Substitutions in a minibinder designed against PilT

The target was twitching motility protein PilT from Eubacteriales, possibly a single domain of it.

Target sequence: MIRIILDKEGTGKTKRLIEQANRAALEDGGDIVYIDDNKHHMYELNYKIRFIDTSDFVINDFCVFHGFICGIISENFDISQIYIDDIFKIVKDTMDSFDNFLKDIDDLSKRFNITFTLTLNGDPNTAPEFLKKYVLI

Starting binder sequence: GVYADRLIEIMELLEYLYRKEGGDPEIMKDLEDLIERVKEAAKRGASEKTLDKFQAELNEIIKRIQ

The predicted pose of the binder on its target:
């Protein structure tokens, strides 16, 4: 399942993502991963959450980021949830590439039984059509 | 273990960031004391139950900062 927190910048999306990740760490039986491009929010997360700071790696497009996620999954088959904060801050790429990326991680989600939750800056009233097949929250 | 190391990393990051903002000396001392207690427990192989208690203490410190 792919869940997307879509709202305008500065509306508390990161706080909502962190709250959901922390709840999952207490209630979910699998391993929880949280991906961000800096460590500013790392101390707000429960110690059981695997925090990954992408600034330590070169991630130039969604193709590379998809491979990065595959690498994470291949090292830990007990992952049940992956949280990604501010997807276009992590990856500077096109909206068409993002559509393809969402299809790719949807396939990973079904194959490995992983729920992805990500934040996206945008107007929820004018969401791109391709986002409607995912869970907008 | 890995969980103890993650908790220590989290607390040391908070200490660094809060100190840069001119953090309250009493809160800073409580955080430093907690870090030392977690490091000592880690040497003895702290259980997840023990680490959960330390996490709860850290959460109370974080509330005092915010």
């Amino acid at each position: 399942m792919i869940r997307i927190i879509l709202d305008k910048e500065g509306t508390g999306k990161t706080k909502r993502l962190i709250e959901q990740a922390n709840r999952a760490a207490l209630e979910d039986g699998g391993d929880i991963v949280y991906i961000d491009d800096n460590k500013h929010h790392m101390y707000e997360l429960n110690y059981k959450i695997r925090f990954i700071d992408t600034s330590d790696f070169v991630i130039n497009d969604f193709c590379v980021f998809h491979g990065f996620i595959c690498g994470i999954i291949s090292e830990n088959f007990d992952i049940s949830q992956i949280y990604i904060d501010d997807i276009f801050k992590i990856v500077k790429d096109t909206m068409d590439s993002f559509d393809n990326f969402l299809k790719d991680i949807d396939d990973l989600s079904k194959r490995f039984n992983i729920t992805f939750t990500l934040t996206l800056n945008g107007d929820p009233n004018t969401a791109p059509e391709f986002l409607k097949k995912y869970v907008l929250i | 273990g890995v969980y103890a190391d993650r908790l220590i990393e989290i607390m040391e990051l908070l200490e660094y960031l809060y100190r840069k903002e001119g953090g309250d000396p009493e809160i800073m001392k409580d955080l430093e004391d907690l870090i030392e207690r977690v490091k000592e427990a880690a040497k003895r192989g702290a259980s997840e139950k023990t680490l959960d208690k330390f996490q709860a203490e850290l959460n109370e410190i974080i509330k005092r900062i915010q």

All structures and effects of substitutions were inferred from computational predictions rather than measured.

The first mutant was Lys20Glu/Leu58His, at two binder positions that had no steady contact with the target. Our calculations indicated that it favored complex formation, and it became the template. Glu20 made no contact either, but His58, in helix 3, hydrogen-bonded to the backbone of target Tyr43. This bond, which a leucine side chain cannot form, was the likelier source of the gain, although neither substitution was tested alone.

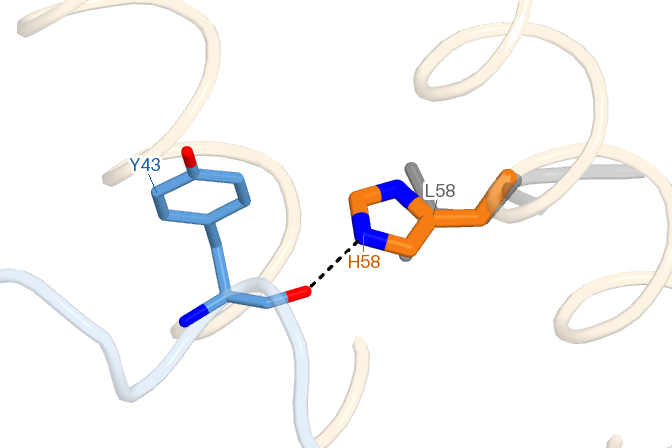
Leu58His beside target Tyr43, with the old side chain in gray, the new one in orange and the target in blue. In every panel, a dashed line is a polar contact in that particular model; some don't hold up in repeat predictions, and the text doesn't count them.

Gln55Tyr/His58Ile replaced that histidine and a helix 3 glutamine that lay against target Asn46 and Tyr47 and hydrogen-bonded to the Tyr47 backbone. The prediction was a much worse binder, and the template was kept. The mutant could not be placed reliably on the target. Isoleucine cannot reproduce the histidine's bond, and tyrosine may have been too bulky to stand in for glutamine.

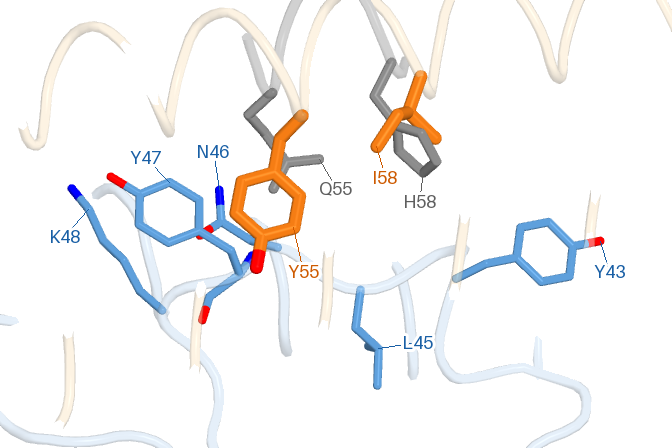
Gln55Tyr/His58Ile laid onto the template's pose, with target Tyr43, Asn46 and Tyr47.

Ile10Arg altered a helix 1 residue that rested on target Met42, Tyr43 and Tyr47. It greatly improved predicted binding and was carried forward. Arg10 still touched Met42 and Tyr43 and also hydrogen-bonded to the backbone of target Leu45, Asn46 and Ile49, while binder Arg6 gained a bond to the Tyr47 backbone. Arginine probably suited the site because its hydrocarbon stem preserved nonpolar contact while its guanidinium group reached the carbonyls of the target loop.

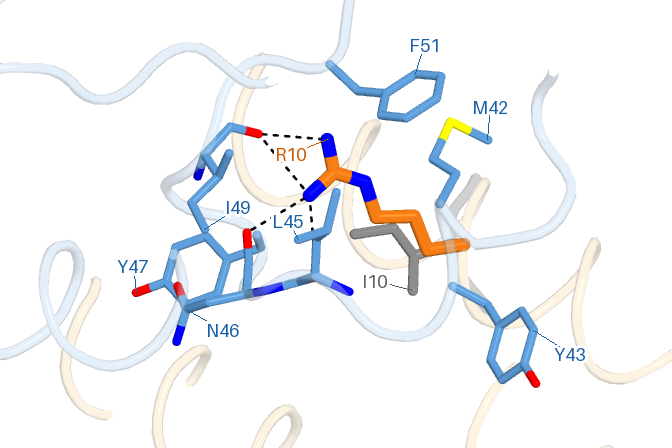
Ile10Arg with target Met42, Tyr43, Leu45, Asn46 and Ile49.

Glu40Ala/Phe54Leu changed residues in helices 2 and 3 that did not engage the target. In essence, it left predicted binding as it was, and it was not adopted. Neither new side chain reached the target.

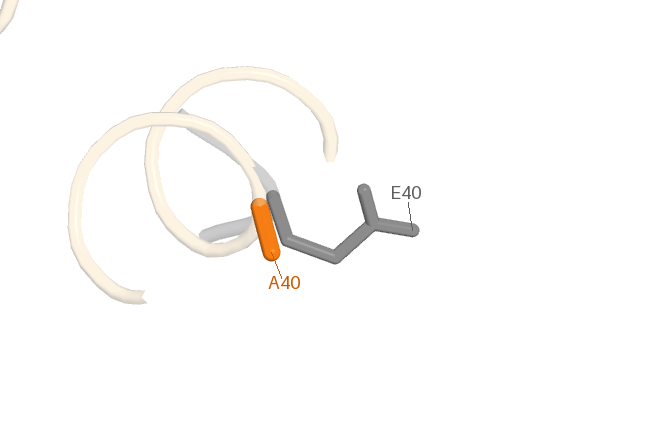
Glu40Ala, with no target residue close enough to be drawn.

Glu48Asp/Leu51Glu involved two helix 3 residues. Binder Glu48 formed a salt bridge with target Lys48 and, through its backbone, a hydrogen bond to target Tyr47, against which Leu51 packed. The calculations indicated that the mutant strongly disfavored complex formation, and the template stood. Asp48 lost both interactions and only grazed Tyr47, Glu51 stayed against Tyr47, and binder Arg6 shifted its packing from target Arg50 to Tyr47. Aspartate may have been too short for the salt bridge, and a charge at position 51 was probably a poor neighbor for an aromatic ring.

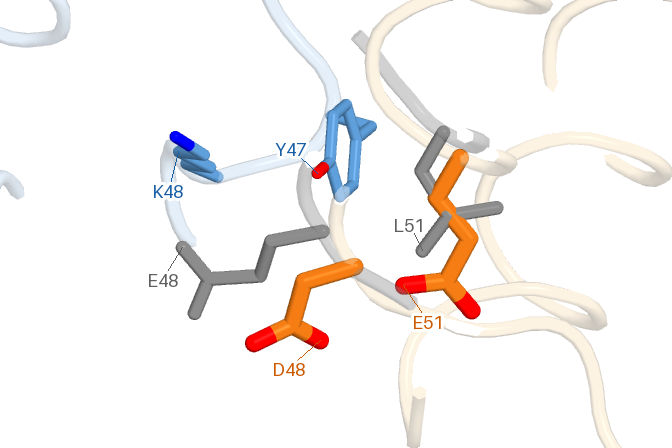
Glu48Asp/Leu51Glu with target Tyr47 and Lys48.

Leu13Gly/Glu48Asp/Leu51Ile changed the same two positions along with a helix 1 leucine that contacted target Lys39, Met42 and Tyr43. The result was a far weaker predicted binder, which was set aside. Gly13 lost its contacts and Asp48 again lacked the salt bridge. Ile51 still met Tyr47, but binder Leu7 no longer did. New contacts of Arg10 with target Leu45 and Leu17 with target His40 evidently did not compensate. Glycine may also have destabilized the helix, though the causes could not be separated.

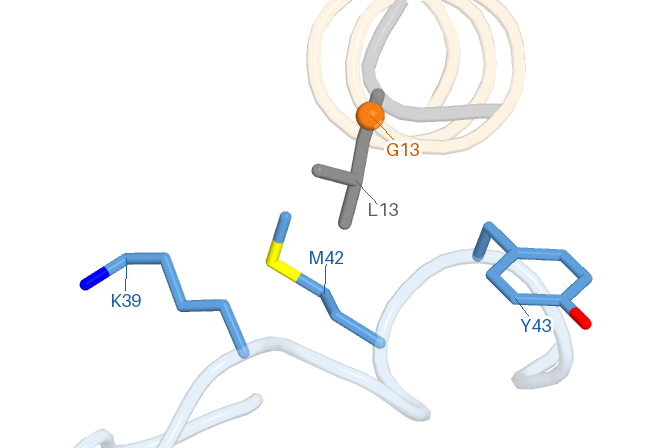
Leu13Gly with target Lys39, Met42 and Tyr43.

Tyr3Ile/His58Tyr replaced a helix 1 tyrosine lying on target Tyr47 and the histidine bonded to the Tyr43 backbone. It impaired predicted binding and was not retained. Ile3 still touched Tyr47, and Tyr58 kept the backbone bond while also packing on Tyr43, but binder Ile62 lost contact with Tyr43. Either the missing ring at position 3 or crowding by the larger one at position 58 could have been responsible.

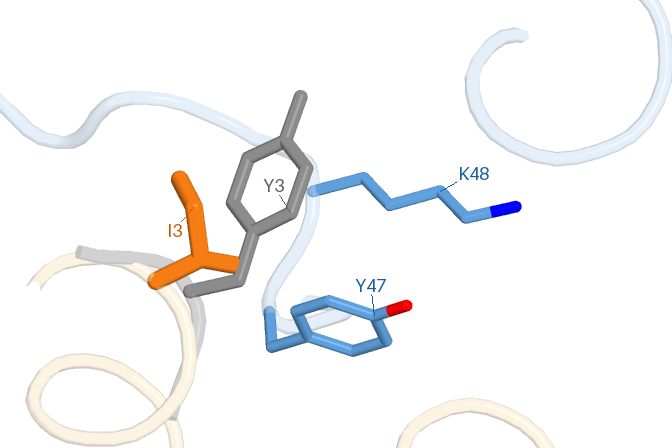
Tyr3Ile with target Tyr47 and Lys48.

Arg6Trp/Glu48Ile/Asp52Met exchanged three charged binder residues for hydrophobic ones. Arg6 had bonded to the backbone of target Tyr47 and lain against Arg50, while Glu48 and Asp52 had each bonded to Tyr47 and paired with target Lys48. The effect was a sharp reduction in predicted binding, so the template was unchanged. No dependable pose emerged, plausibly because the polar network around Tyr47 and Lys48 had been dismantled.

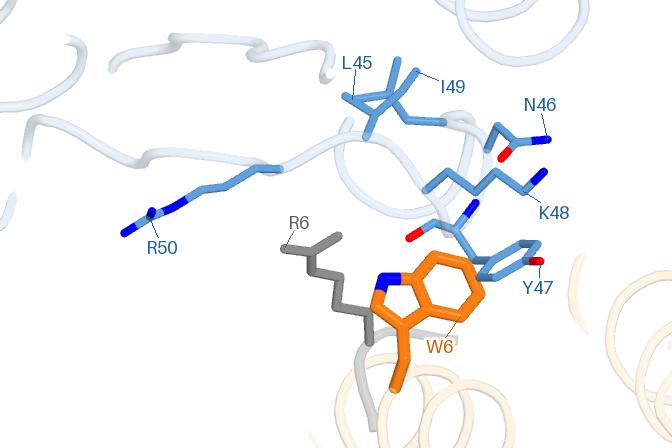
Arg6Trp with target Tyr47, Lys48 and Arg50.

Thr50Glu altered a helix 3 residue with no lasting target contact. Our calculations indicated that it was roughly neutral toward complex formation, and it was not carried forward. Glu50 likewise stayed clear of the target, so the added charge apparently had no partner there.

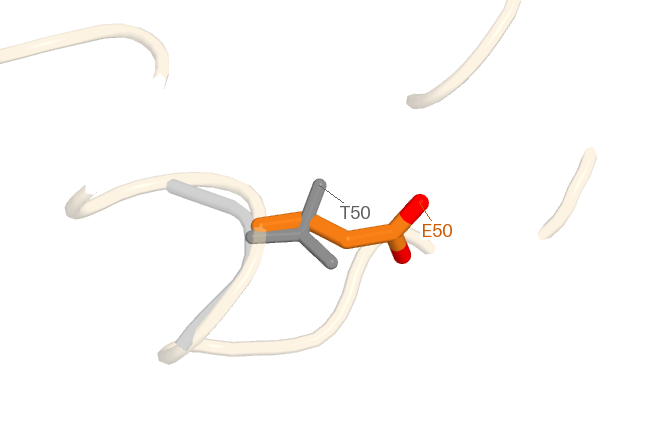
Thr50Glu, with no target residue near enough to be shown.

Leu51Ala shortened the helix 3 leucine that rested on target Tyr47. This gave a worse predicted binder, and leucine was retained. Ala51 still touched Tyr47, and binder Arg6 now leaned on it too, but a methyl group presumably covered less of the ring than leucine had.

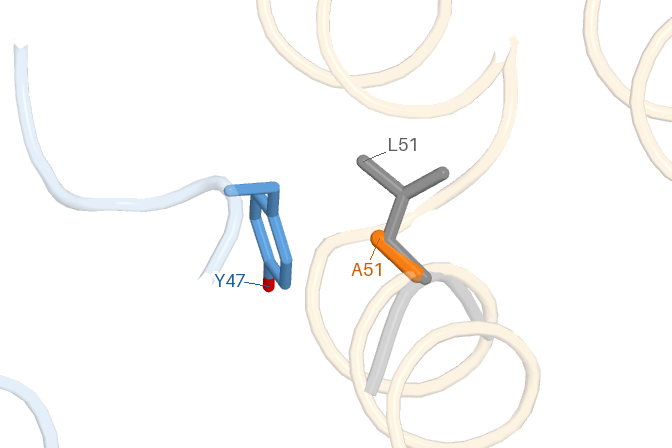
Leu51Ala with target Tyr47.

Arg10Lys/Leu13Ile/Leu17Phe ran along helix 1, where Arg10 bonded to the target loop backbone, Leu13 met target Lys39, Met42 and Tyr43, and Leu17 met Tyr43. It severely impaired modelled binding and was discarded. Lys10 lay along the loop without arginine's hydrogen bonds, and Arg6 lost its bond to the Tyr47 backbone. Ile13 touched only Lys39, and Phe17 contacted target His40 instead of Tyr43. Positive charge alone thus seemed unable to preserve the loop bonds, although lost packing may have mattered as much.

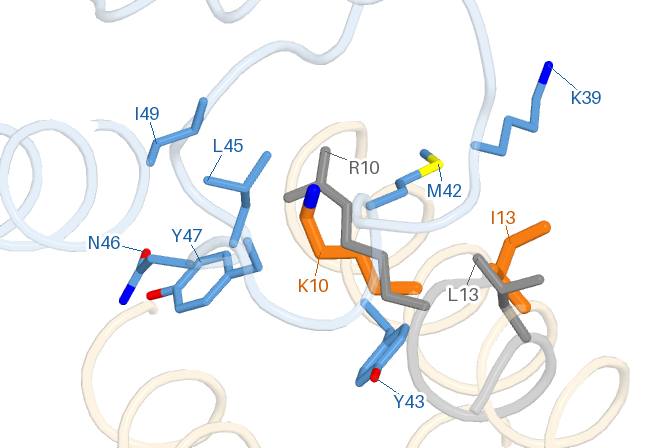
Arg10Lys/Leu13Ile with target Lys39, Met42, Tyr43 and the loop residues Leu45, Asn46 and Ile49.

Leu7Met changed another helix 1 residue that lay against target Tyr47. It left computed binding essentially where it was, and the template was kept. Met7 maintained the contact, as might be expected of a nonpolar side chain of similar size.

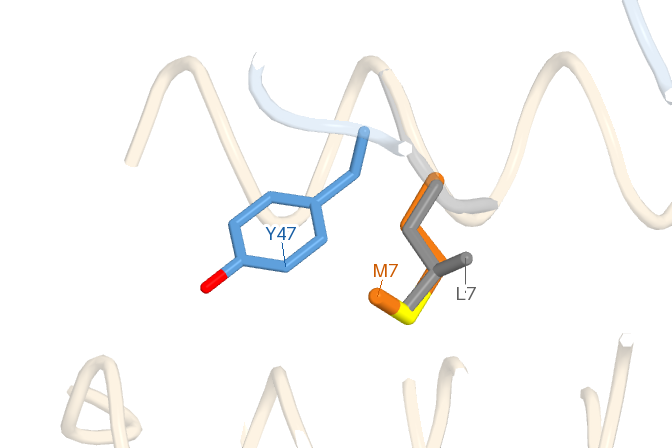
Leu7Met with target Tyr47.

Leu7Ser placed a small polar residue at the same Tyr47 contact. The calculations indicated that it strongly disfavored complex formation, and it was not adopted. The binder's position on the target became uncertain. Together with the methionine result, this suggested that position 7 needed hydrophobic bulk, whether to cover Tyr47 or to support the binder's own fold.

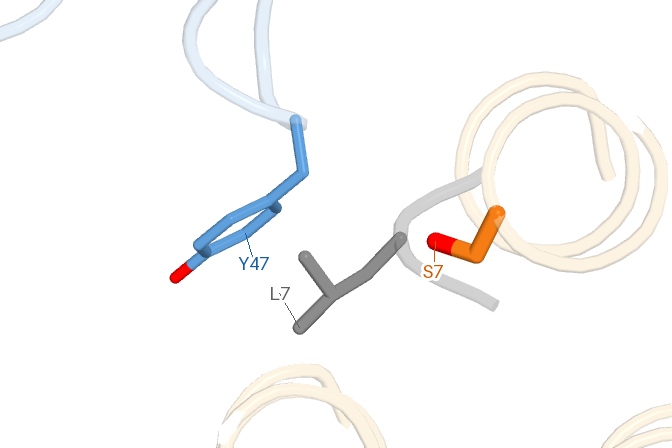
Leu7Ser with target Tyr47.

Leu7Ser/Asp52Ser/Gln66Ser combined that substitution with changes to Asp52, which engaged target Tyr47 and Lys48, and to the binder's terminal glutamine, which had no steady contact. The prediction was again a much worse binder, and the template remained. No reliable pose was obtained. Because Leu7Ser had done this by itself, the mutant revealed little about the other two positions.

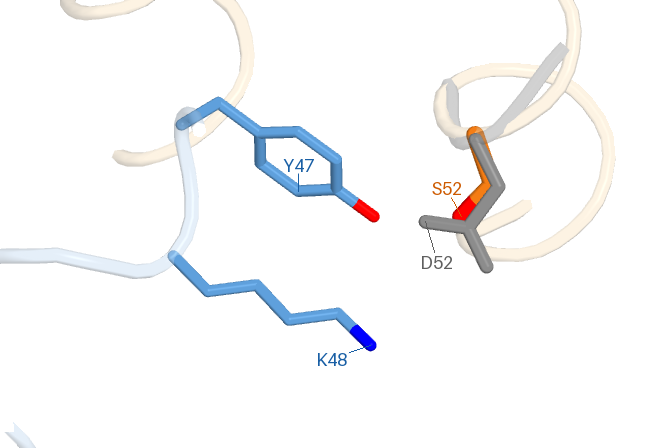
Asp52Ser laid onto the template's pose, with target Tyr47 and Lys48.

Tyr3Ile was then tested alone, replacing only the ring that lay on target Tyr47. It weakened predicted binding, and tyrosine was kept. Ile3 remained in contact, but a broad aromatic side chain probably matched Tyr47 better than a branched aliphatic one. This substitution could therefore account for the loss in Tyr3Ile/His58Tyr, leaving the effect of His58Tyr unresolved.

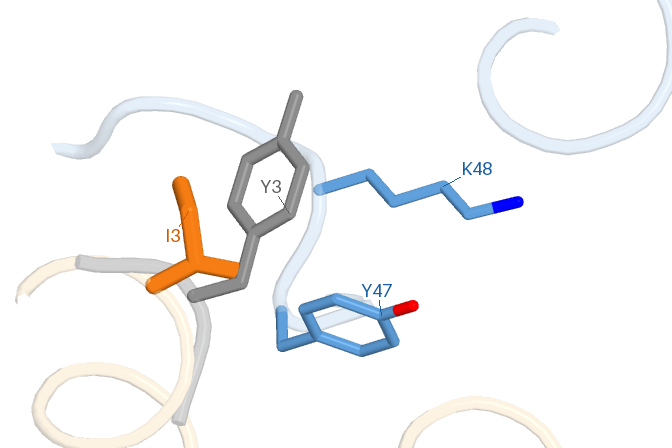
Tyr3Ile as a single substitution, with target Tyr47 and Lys48.

Tyr16Lys/Glu40Ala/Glu60Arg changed one residue in each helix, none of them in steady contact with the target. Its effect was to boost predicted binding, and it became the template. The new residues also made no steady contact, so the interface did not explain the gain. A more positive net charge or altered helix stability may have contributed.

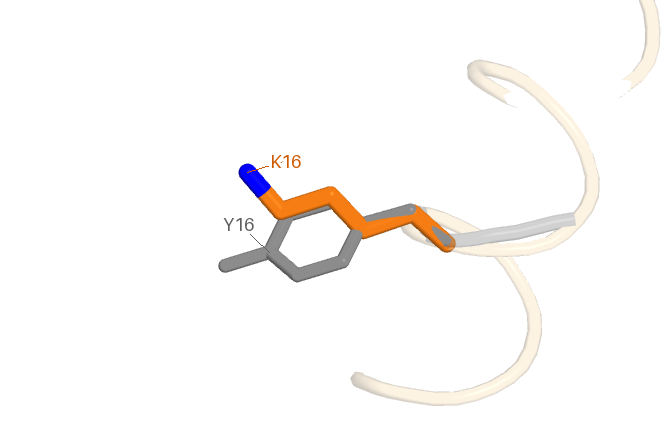
Tyr16Lys, with no target residue close enough to be drawn.

This last template, Ile10Arg/Tyr16Lys/Lys20Glu/Glu40Ala/Leu58His/Glu60Arg, was the best design overall. It had a confidently modelled interface and was predicted to bind far better than the starting design.

Final binder sequence: GVYADRLIERMELLEKLYREEGGDPEIMKDLEDLIERVKAAAKRGASEKTLDKFQAEHNRIIKRIQ

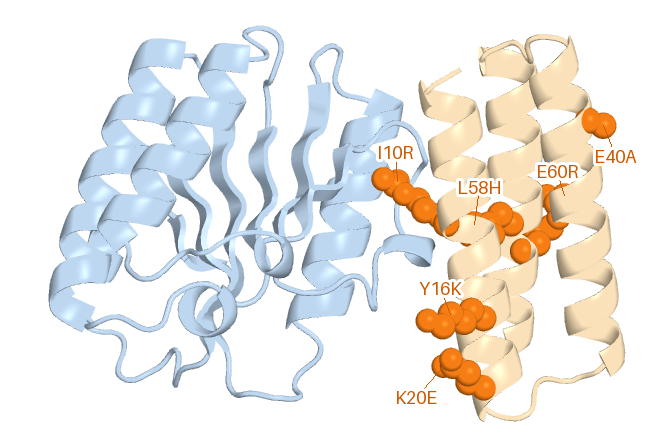
The final complex, with the target in pale blue, the binder in pale orange and side chains that differ from the start as orange spheres.

Overall, the predictions favored a binder that covered target Met42, Tyr43 and Tyr47 while hydrogen-bonding to the nearby backbone. The clearest preference was for arginine at binder position 10, bonded to the target loop. Around Tyr47, they favored an aromatic residue at position 3, leucine or methionine at 7, and leucine at 51. Leu13, Leu14, Leu17 and Ile62 supplied nonpolar contact with Tyr43. Arg6, Gln55 and His58 provided further bonds to the target backbone, and Glu48 and Asp52 paired with target Lys48, although these polar residues were changed only in combinations. The predictions argued against shrinking the side chains around Tyr47 or making them polar and, less directly, against lysine at 10, glycine at 13, aspartate at 48, and trading the polar network for hydrophobic residues.